The target was an aminoacyl-transfer RNA synthetases class-II family profile domain-containing protein from Bacillaceae.

Target sequence: MEAMKMKKMDYQNVKGTQDYLPNAEVVRRDIRRKLEDVFIGYGCKPLETPILNYTELMASKYGGGAEILEEMYTLSDRGERELALRYDLTIPFAKVVAMNPSLKMPFKRYEIGKVFRDGPIKTGRFRKLHRVNGF

Starting minibinder: MYVSLYATDKKGFHLLDILKNNPDDEKLKKKLKKRKGKKLLLPFSVTEEELDEMFDKVENGDKTIDEVVENFDKNVKEFFDFIDEILSEV

Predicted complex (target, then binder):
């Protein structure tokens, strides 16, 4: 198929998202490091989980009702698998625990990361929502 | 921050998330005690939106970095103190 070229692209972020330029990002990372130090002081270890998950996992009833499911970003990959962007850090962590029954208990972990919800943008600032699991 | 204790199913995990939102529920506290010795998932984490909110308070001059971090430390301490209380009542 012959490509239709865009003659000009308007550069803008997706509504509700933001770039953090270096001066702001340096401050954000300082705060992040200090929060990590708090977690470490309580004996927590870092964990990194994928942003992409199977829709079935994220759509489980543990995820808390119709409202959140309507706000979940979903996509299909080239293999037509149904995927979703995580909307919290709780379900991905539960998956890790389920997949690793030999984990030493108690397993204290921390994760600071992005979560994604497709819904009304609070104050007009973020389309990606952040949530503290456990507050 | 997520803290994994002995809870072996999703109900235990969900129960702790509910308990954090309803800290005075004594019936729920009893359910947590029954699950001692099982994997117990404590869904405590910081999303980047919460980090951004902390940054906004600092940028706006509402709080210093130390004040934001001290408040966070207090919240984490209260959470772990609560969990210790529940588990010590076995």
């Amino acid at each position: 198929m012959e490509a239709m070229k865009m003659k000009k692209m308007d550069y803008q972020n997706v509504k509700g998202t933001q770039d953090y330029l270096p001066n702001a990002e340096v401050v954000r990372r300082d705060i992040r490091r200090k929060l990590e130090d708090v977690f470490i002081g309580y004996g927590c270890k870092p964990l990194e989980t994928p942003i992409l998950n199977y829709t079935e996992l994220m759509a489980s009833k543990y995820g808390g009702g119709a409202e959140i499911l309507e706000e979940m970003y979903t996509l299909s990959d080239r293999g037509e698998r149904e995927l979703a962007l995580r909307y919290d850090l709780t379900i991905p962590f539960a998956k890790v625990v389920a997949m690793n029954p030999s984990l030493k208990m108690p397993f204290k972990r921390y994760e600071i990361g992005k979560v994604f919800r497709d819904g009304p943008i609070k104050t007009g600032r973020f389309r990606k929502l952040h949530r503290v699991n456990g507050f | 921050m997520y803290v994994s204790l002995y809870a072996t199913d999703k109900k235990g995990f969900h129960l702790l998330d509910i308990l954090k939102n309803n800290p005075d529920d004594e019936k729920l506290k009893k359910k947590l005690k029954k699950r001692k010795g099982k994997k117990l998932l404590l869904p405590f984490s910081v999303t980047e939106e919460e980090l951004d909110e902390m940054f906004d308070k600092v940028e706006n001059g509402d709080k210093t970095i130390d004040e934001v971090v001290e408040n966070f430390d207090k919240n984490v301490k209260e959470f772990f103190d609560f969990i210790d209380e529940i588990l010590s009542e076995v």

All structures and outcomes were computed rather than measured, with each swap's effect inferred from the predicted interface.

## Trial 1

In K10I+H14M+I65W, only the binder's Ile65, on helix 3, had steadily touched the target, at Ile31 and Lys34. Computed binding went down. Trp65 reached target Val27 but left Lys34, and the binder shifted, pulling its Leu51 off target Ile31 and Arg32. The indole may have been too bulky here.

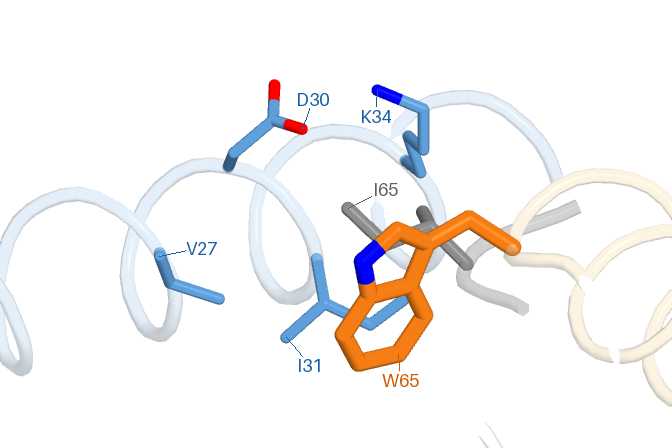
I65W beside target Val27, Asp30, Ile31 and Lys34, with the old side chain gray, the new one orange and target residues blue. In every panel, a dashed line is a polar contact in that particular model; the text goes by what most predictions agree on, which may be fewer bonds.

## Trial 2

K20Y+E50Q+D73N replaced the binder's noncontacting Lys20, its Glu50, hydrogen-bonded to the target's Val132 backbone, and its Asp73, which touched target Val38 and hydrogen-bonded to Tyr42. Predicted affinity held steady, and the parent sequence stayed. Gln50 lost its contact, while Asn73 kept the aspartate's partners, suggesting that position 73 needed no charge.

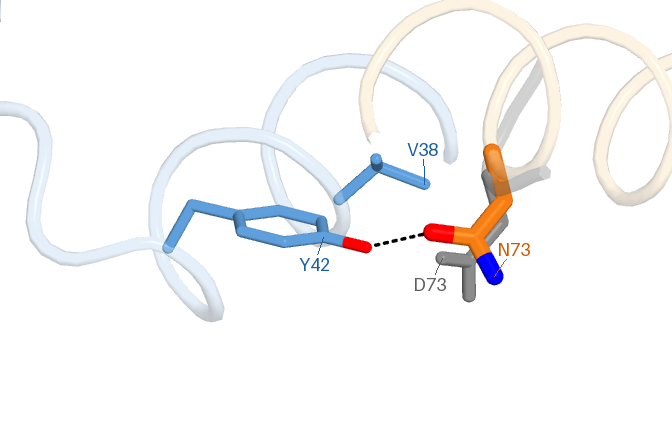
D73N with target Val38 and Tyr42.

## Trial 3

E48H+D52Y+V76I altered both helices at the interface. Binder Glu48 had formed salt bridges with target Arg28, Arg32 and Lys114, Asp52 had bonded to target Tyr20 and Arg28, and Val76 had touched target Val38 and Tyr42. The variant underperformed in silico. Ile76 traded Val38 for target Phe39, while His48 and Tyr52 gave up the salt bridges. Removing both acids facing this basic patch was a plausible cause.

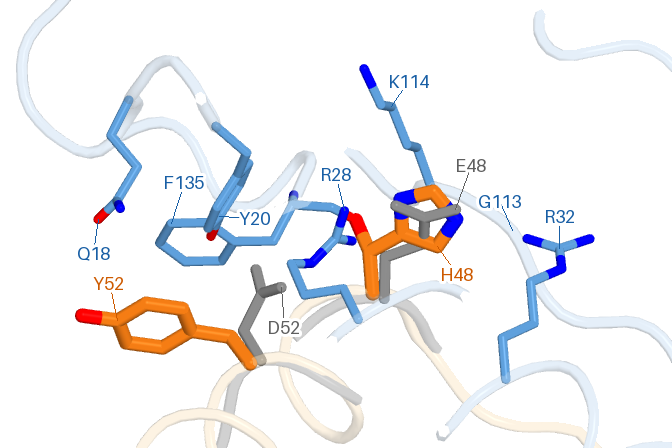
E48H+D52Y near target Tyr20, Arg28, Arg32 and Lys114.

## Trial 4

L51F changed a helix 2 leucine that lay against target Ile31 and Arg32. Predicted affinity increased, and this became the parent sequence. Phe51 kept those neighbors and added target Arg28 and Leu35. The ring probably filled the space between the hydrophobic residues and arginine stems more completely, although the binder shifted and shed some strand contacts.

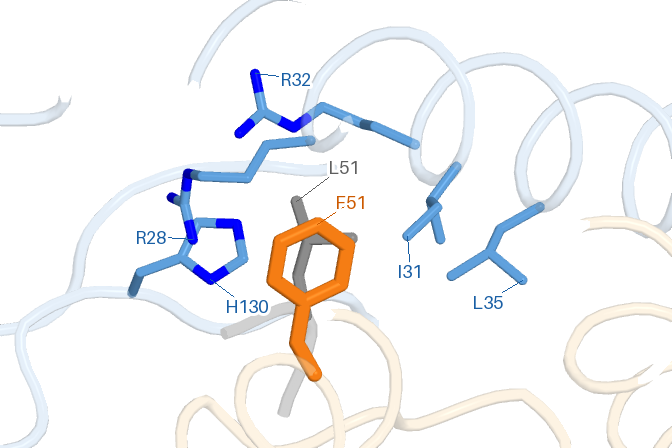
L51F among target Arg28, Ile31, Arg32 and Leu35.

## Trial 5

F44K+F51L+F55L removed binder rings that had touched the target at Phe39 (position 44), the Arg28–Leu35 stretch (51), and Ala24, Val27 and Arg28 (55). Computed binding went down. Leu55 kept its partners, but Lys44 found no steady contact and Leu51 held only target Ile31. Weaker hydrophobic packing at 44 and 51 was the likely cost.

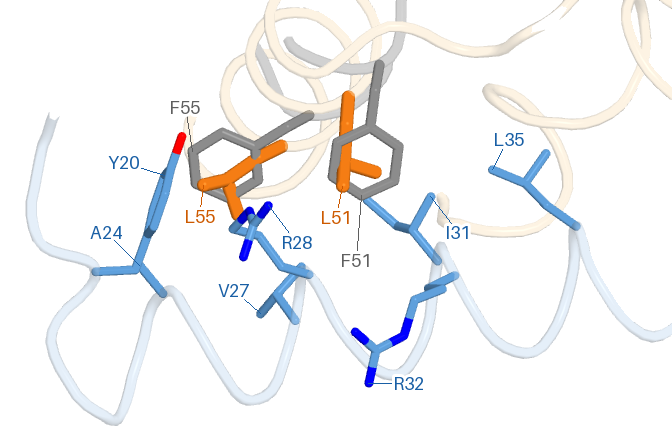
F55L+F51L with target Ala24, Val27, Arg28, Ile31, Arg32 and Leu35.

## Trial 6

Y2K+E48D+F51L changed binder Tyr2 and Glu48, neither steadily engaged in this parent's pose, and Phe51 in its site between target Arg28 and Leu35. The combination was expected to reduce affinity. Asp48 formed a salt bridge with target Lys114, but Leu51 lost Arg28 and Leu35. The new ion pair apparently could not compensate for the smaller side chain.

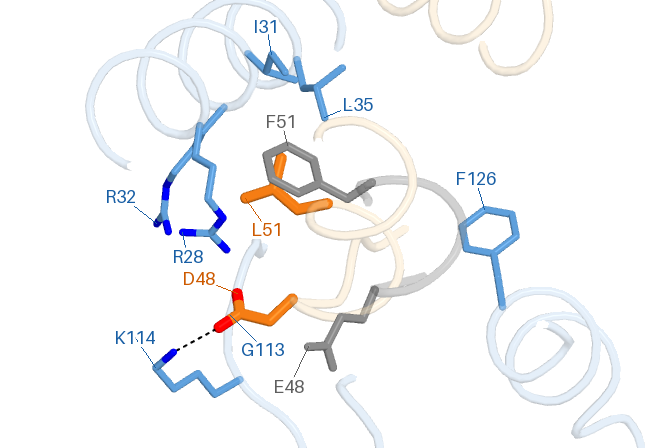
F51L+E48D with target Arg28, Ile31, Arg32, Leu35, Gly113 and Lys114.

## Trial 7

Before T47W+D52W+D73Y, binder Thr47 had no steady partner, Asp52 grazed target Tyr20 and Arg28, and Asp73 touched target Val38 and hydrogen-bonded to Tyr42. Predicted affinity decreased. Trp47 and Trp52 reached target Arg117 and Phe126, respectively, but Tyr73 lost the hydrogen bond and binder Phe51 slipped off Arg28. The added bulk may have displaced the binder.

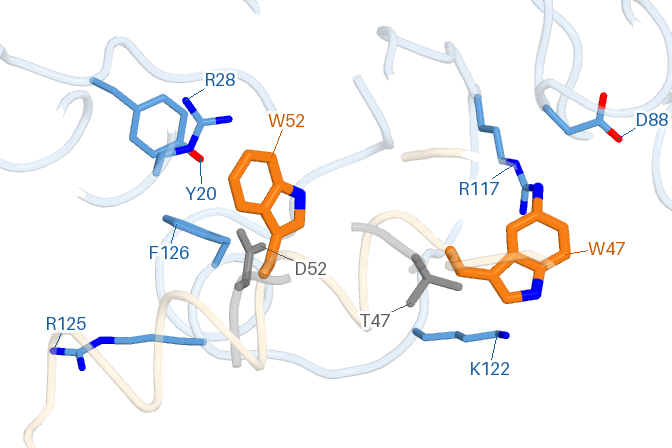
D52W+T47W near target Tyr20, Arg28, Arg117 and Phe126.

## Trial 8

Y2E+F51Y+F80W replaced the binder's unengaged Tyr2, its Phe51, against the target's Arg28–Leu35 stretch, and its Phe80, against target Tyr42, Cys44 and Lys108. This design underperformed the parent sequence in silico. Tyr51 hydrogen-bonded to the target's Arg28 backbone but lost Leu35, and Trp80 lost Cys44. A hydroxyl may have suited the hydrophobic site poorly, though no swap was isolated.

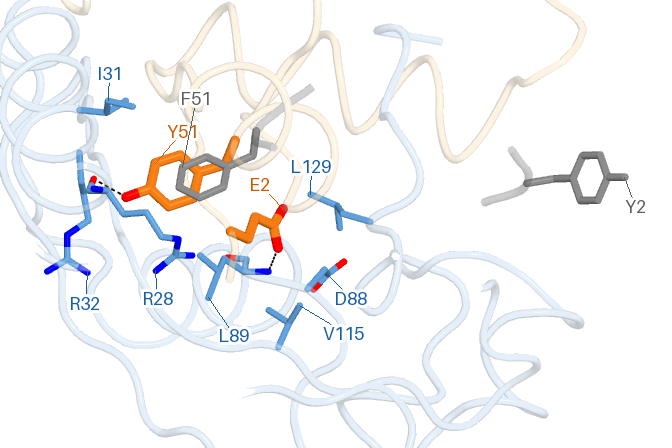
Y2E+F51Y, with the old binder laid onto the new pose, near target Arg28, Ile31, Arg32 and Val115.

## Trial 9

P43S replaced a proline in binder strand 3 that had no steady target contact. Computed binding was essentially unchanged, so the swap was not kept. The binder adopted a different pose, with Ser43 touching target Phe93 and hydrogen-bonding to Arg109. Why these contacts brought no gain was unclear.

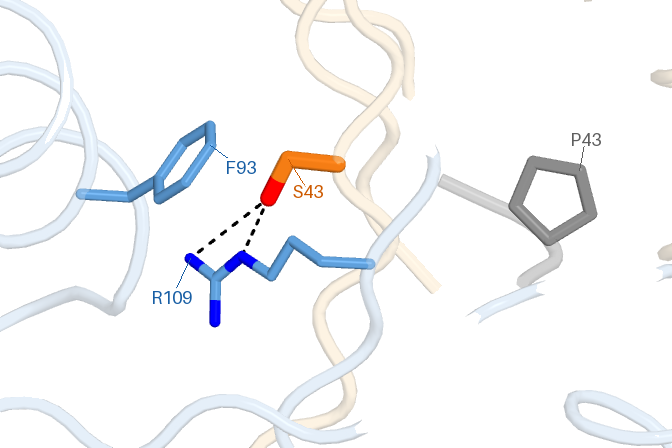
P43S with target Phe93 and Arg109, the old binder laid onto the new pose.

## Trial 10

In E48T+E49Q+I65Y, neither binder glutamate had a steady partner, while Ile65 had touched target Asp30, Ile31 and Lys34. Predicted affinity decreased. Thr48 hydrogen-bonded to the target's His130 backbone and Tyr65 to target Asp30, yet binder Phe51 lost target Arg32. As in trial 1, a ring at 65 accompanied a disturbance at 51, a possible reason for the decline.

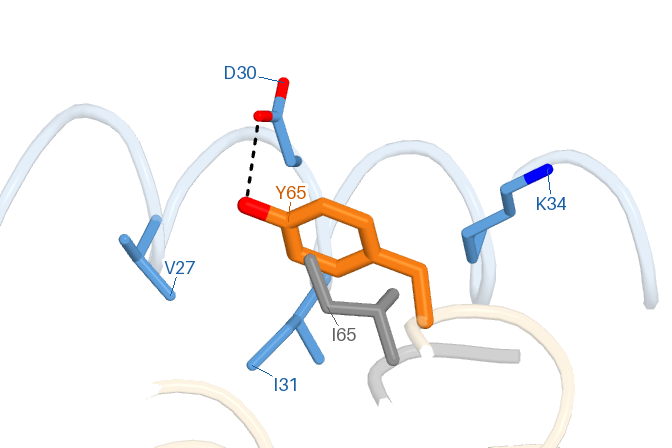
I65Y with target Val27, Asp30, Ile31 and Lys34.

## Trial 11

S4N+V69G+F72L changed the binder's noncontacting Ser4, its Val69, beside target Lys34, and its Phe72, against target Leu35, Val38 and Phe39. The variant matched the parent sequence in silico and was set aside. Gly69 only brushed the target and Leu72 lost Phe39, but binder Met54 and Phe55 gained target Ile31, perhaps offsetting those losses.

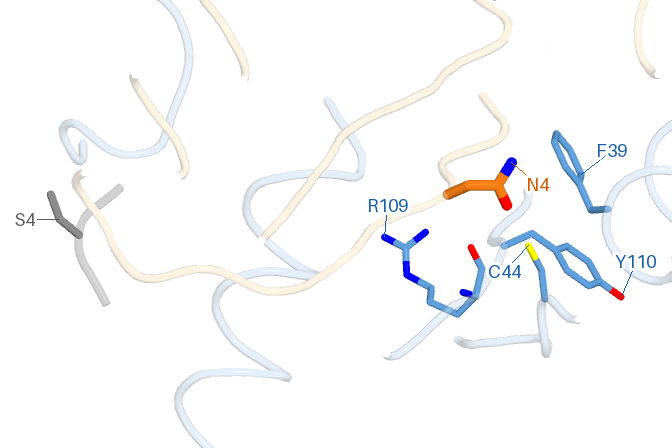
S4N near target Arg109 and Tyr110, the old binder laid onto the new pose.

## Trial 12

L41A+P43S+S45Q reworked binder strand 3, where Leu41 and Pro43 lacked steady contacts and Ser45 grazed target Asn133 and Gly134. Computed binding went up, and all three swaps entered the parent sequence. Ala41 touched target Met105, Ser43 hydrogen-bonded to target Arg109, and Gln45 lay against target Leu89 while hydrogen-bonding to Thr90's side chain and backbone. Since P43S alone had been neutral, the gain probably required one or both accompanying swaps, with glutamine's longer polar reach a plausible contributor.

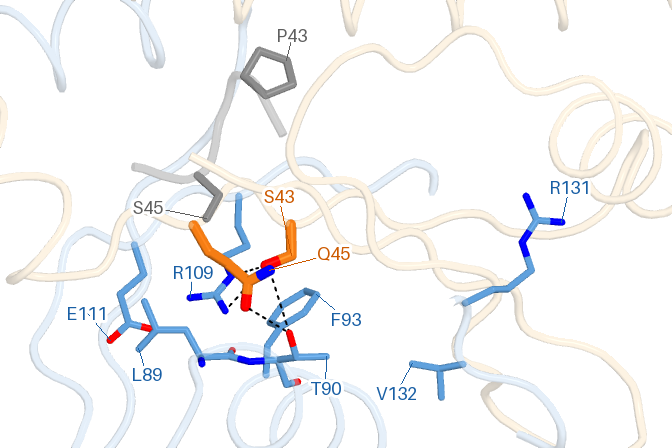
S45Q+P43S with target Leu89, Thr90, Phe93 and Arg109.

## Trial 13

F13V+V46I+D52N changed binder Phe13, which touched target Ala94 and Val97 and bonded through its backbone to Tyr62; Val46, against target Phe39 and Ile112; and Asp52, bonded to target Tyr20 and Arg28. The set was expected to enhance affinity and was carried forward. Val13 lost Tyr62 but added target Ala98, Ile46 kept its partners, and Asn52 hydrogen-bonded to Tyr20 and Arg28. Binder Phe51 also reached target Ile112. Closer packing may have helped, though no single swap could be credited.

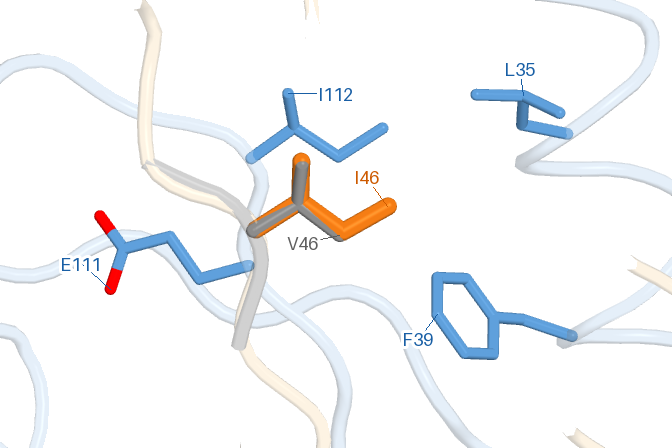
V46I with target Leu35, Phe39, Glu111 and Ile112.

## Trial 14

Before A41R+E48N+I65Y, binder Ala41 touched target Phe93, Glu48 formed a salt bridge with target Arg28, and Ile65 met target Ile31 and Lys34. Predicted affinity decreased sharply. Tyr65 again bonded to target Asp30, but Asn48 lost the salt bridge. Arg41 extended toward target Val97, Met105 and Phe107, and binder Leu40 lost its backbone pairing with Phe107. A long, charged residue among hydrophobic neighbors may have pried the strand loose.

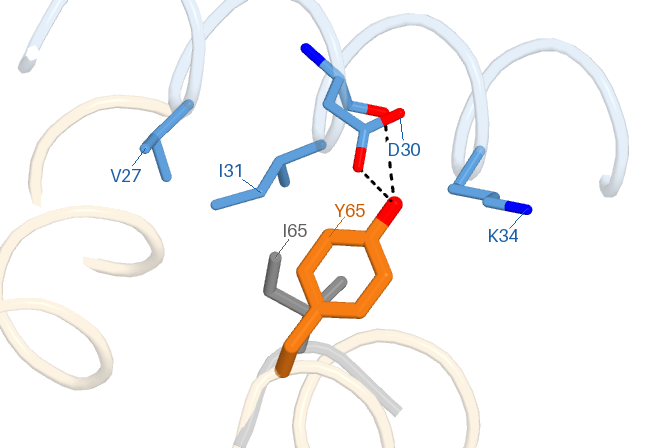
I65Y beside target Val27, Asp30, Ile31 and Lys34.

## Trial 15

S43A+Q45S+F51L replaced binder Ser43 and Gln45, hydrogen-bonded to target Arg109 and Thr90, respectively, and Phe51, nestled among target Arg28, Ile31, Arg32, Leu35 and Ile112. Computed binding went down steeply. Both polar anchors disappeared, Leu51 only skimmed the target, and the binder shifted. Loosening the strand and helix together probably explained the size of the drop.

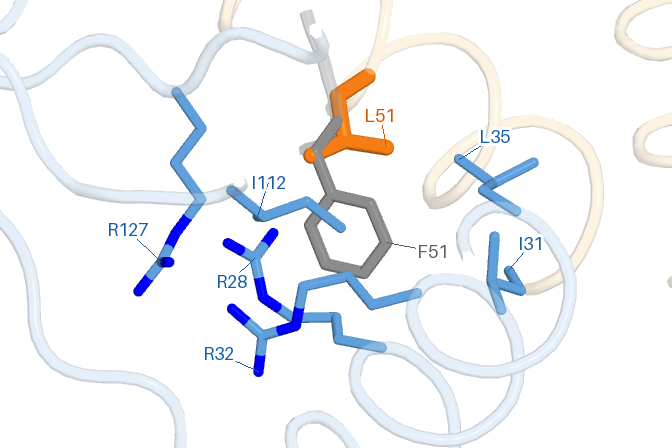
F51L with target Arg28, Ile31, Arg32, Leu35 and Ile112.

## Trial 16

D17L+K39Q+L40F changed the binder's unengaged Asp17, its Lys39, beside target Met105, and its Leu40, backbone-paired with target Phe107. Predicted affinity barely moved, and the parent sequence was retained. Gln39 and Phe40 kept the same contacts, consistent with backbone pairing depending little on the side chain.

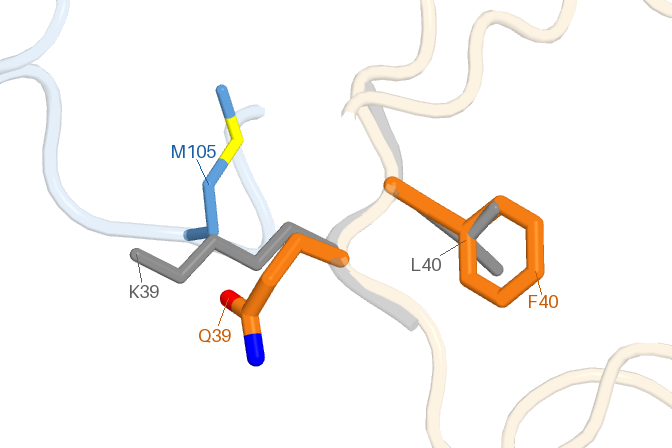
L40F+K39Q near target Met105.

## The final design

The best design came from trial 13 and carried F13V+L41A+P43S+S45Q+V46I+L51F+D52N. It far outperformed the starting sequence in silico, with a confidently predicted interface.

Final sequence: MYVSLYATDKKGVHLLDILKNNPDDEKLKKKLKKRKGKKLALSFQITEEEFNEMFDKVENGDKTIDEVVENFDKNVKEFFDFIDEILSEV

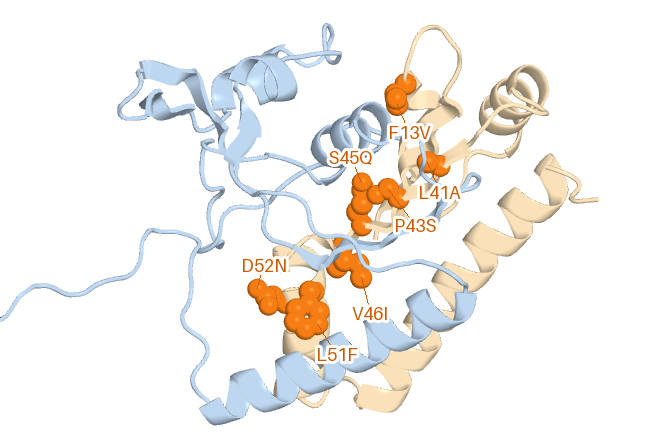
The final complex, with the target pale blue, the binder pale orange and side chains differing from the start as orange spheres.

## What the target wanted

The predictions favored a binder strand, positions 40–46, paired through its backbone with the target's Phe107–Gly113 strand. It carried a small residue at 41, polar Ser43 and Gln45 for target Arg109 and Thr90, and hydrophobic Phe44 and Ile46 against target Phe39. Nearby, binder Val13 covered target Ala94, Val97 and Ala98.

On helix 2, the clearest preference was phenylalanine at 51, the only swap to raise predicted affinity alone. Binder Glu48 and Asn52 supplied an acid and a compact hydrogen-bonding group for target Arg28, while Phe55 covered target Val27 and Ile31. On helix 3, binder Ile65, Phe72, Val76 and Phe80 lined the target's Ile31–Tyr42 face, and either aspartate or asparagine at 73 bonded to Tyr42.

The predictions disfavored designs with leucine or tyrosine at binder position 51, large rings at 52 or 65, positive charges at 41 or 44, or replacements for Glu48. Most of these were tested only in combination, so their individual costs remained uncertain.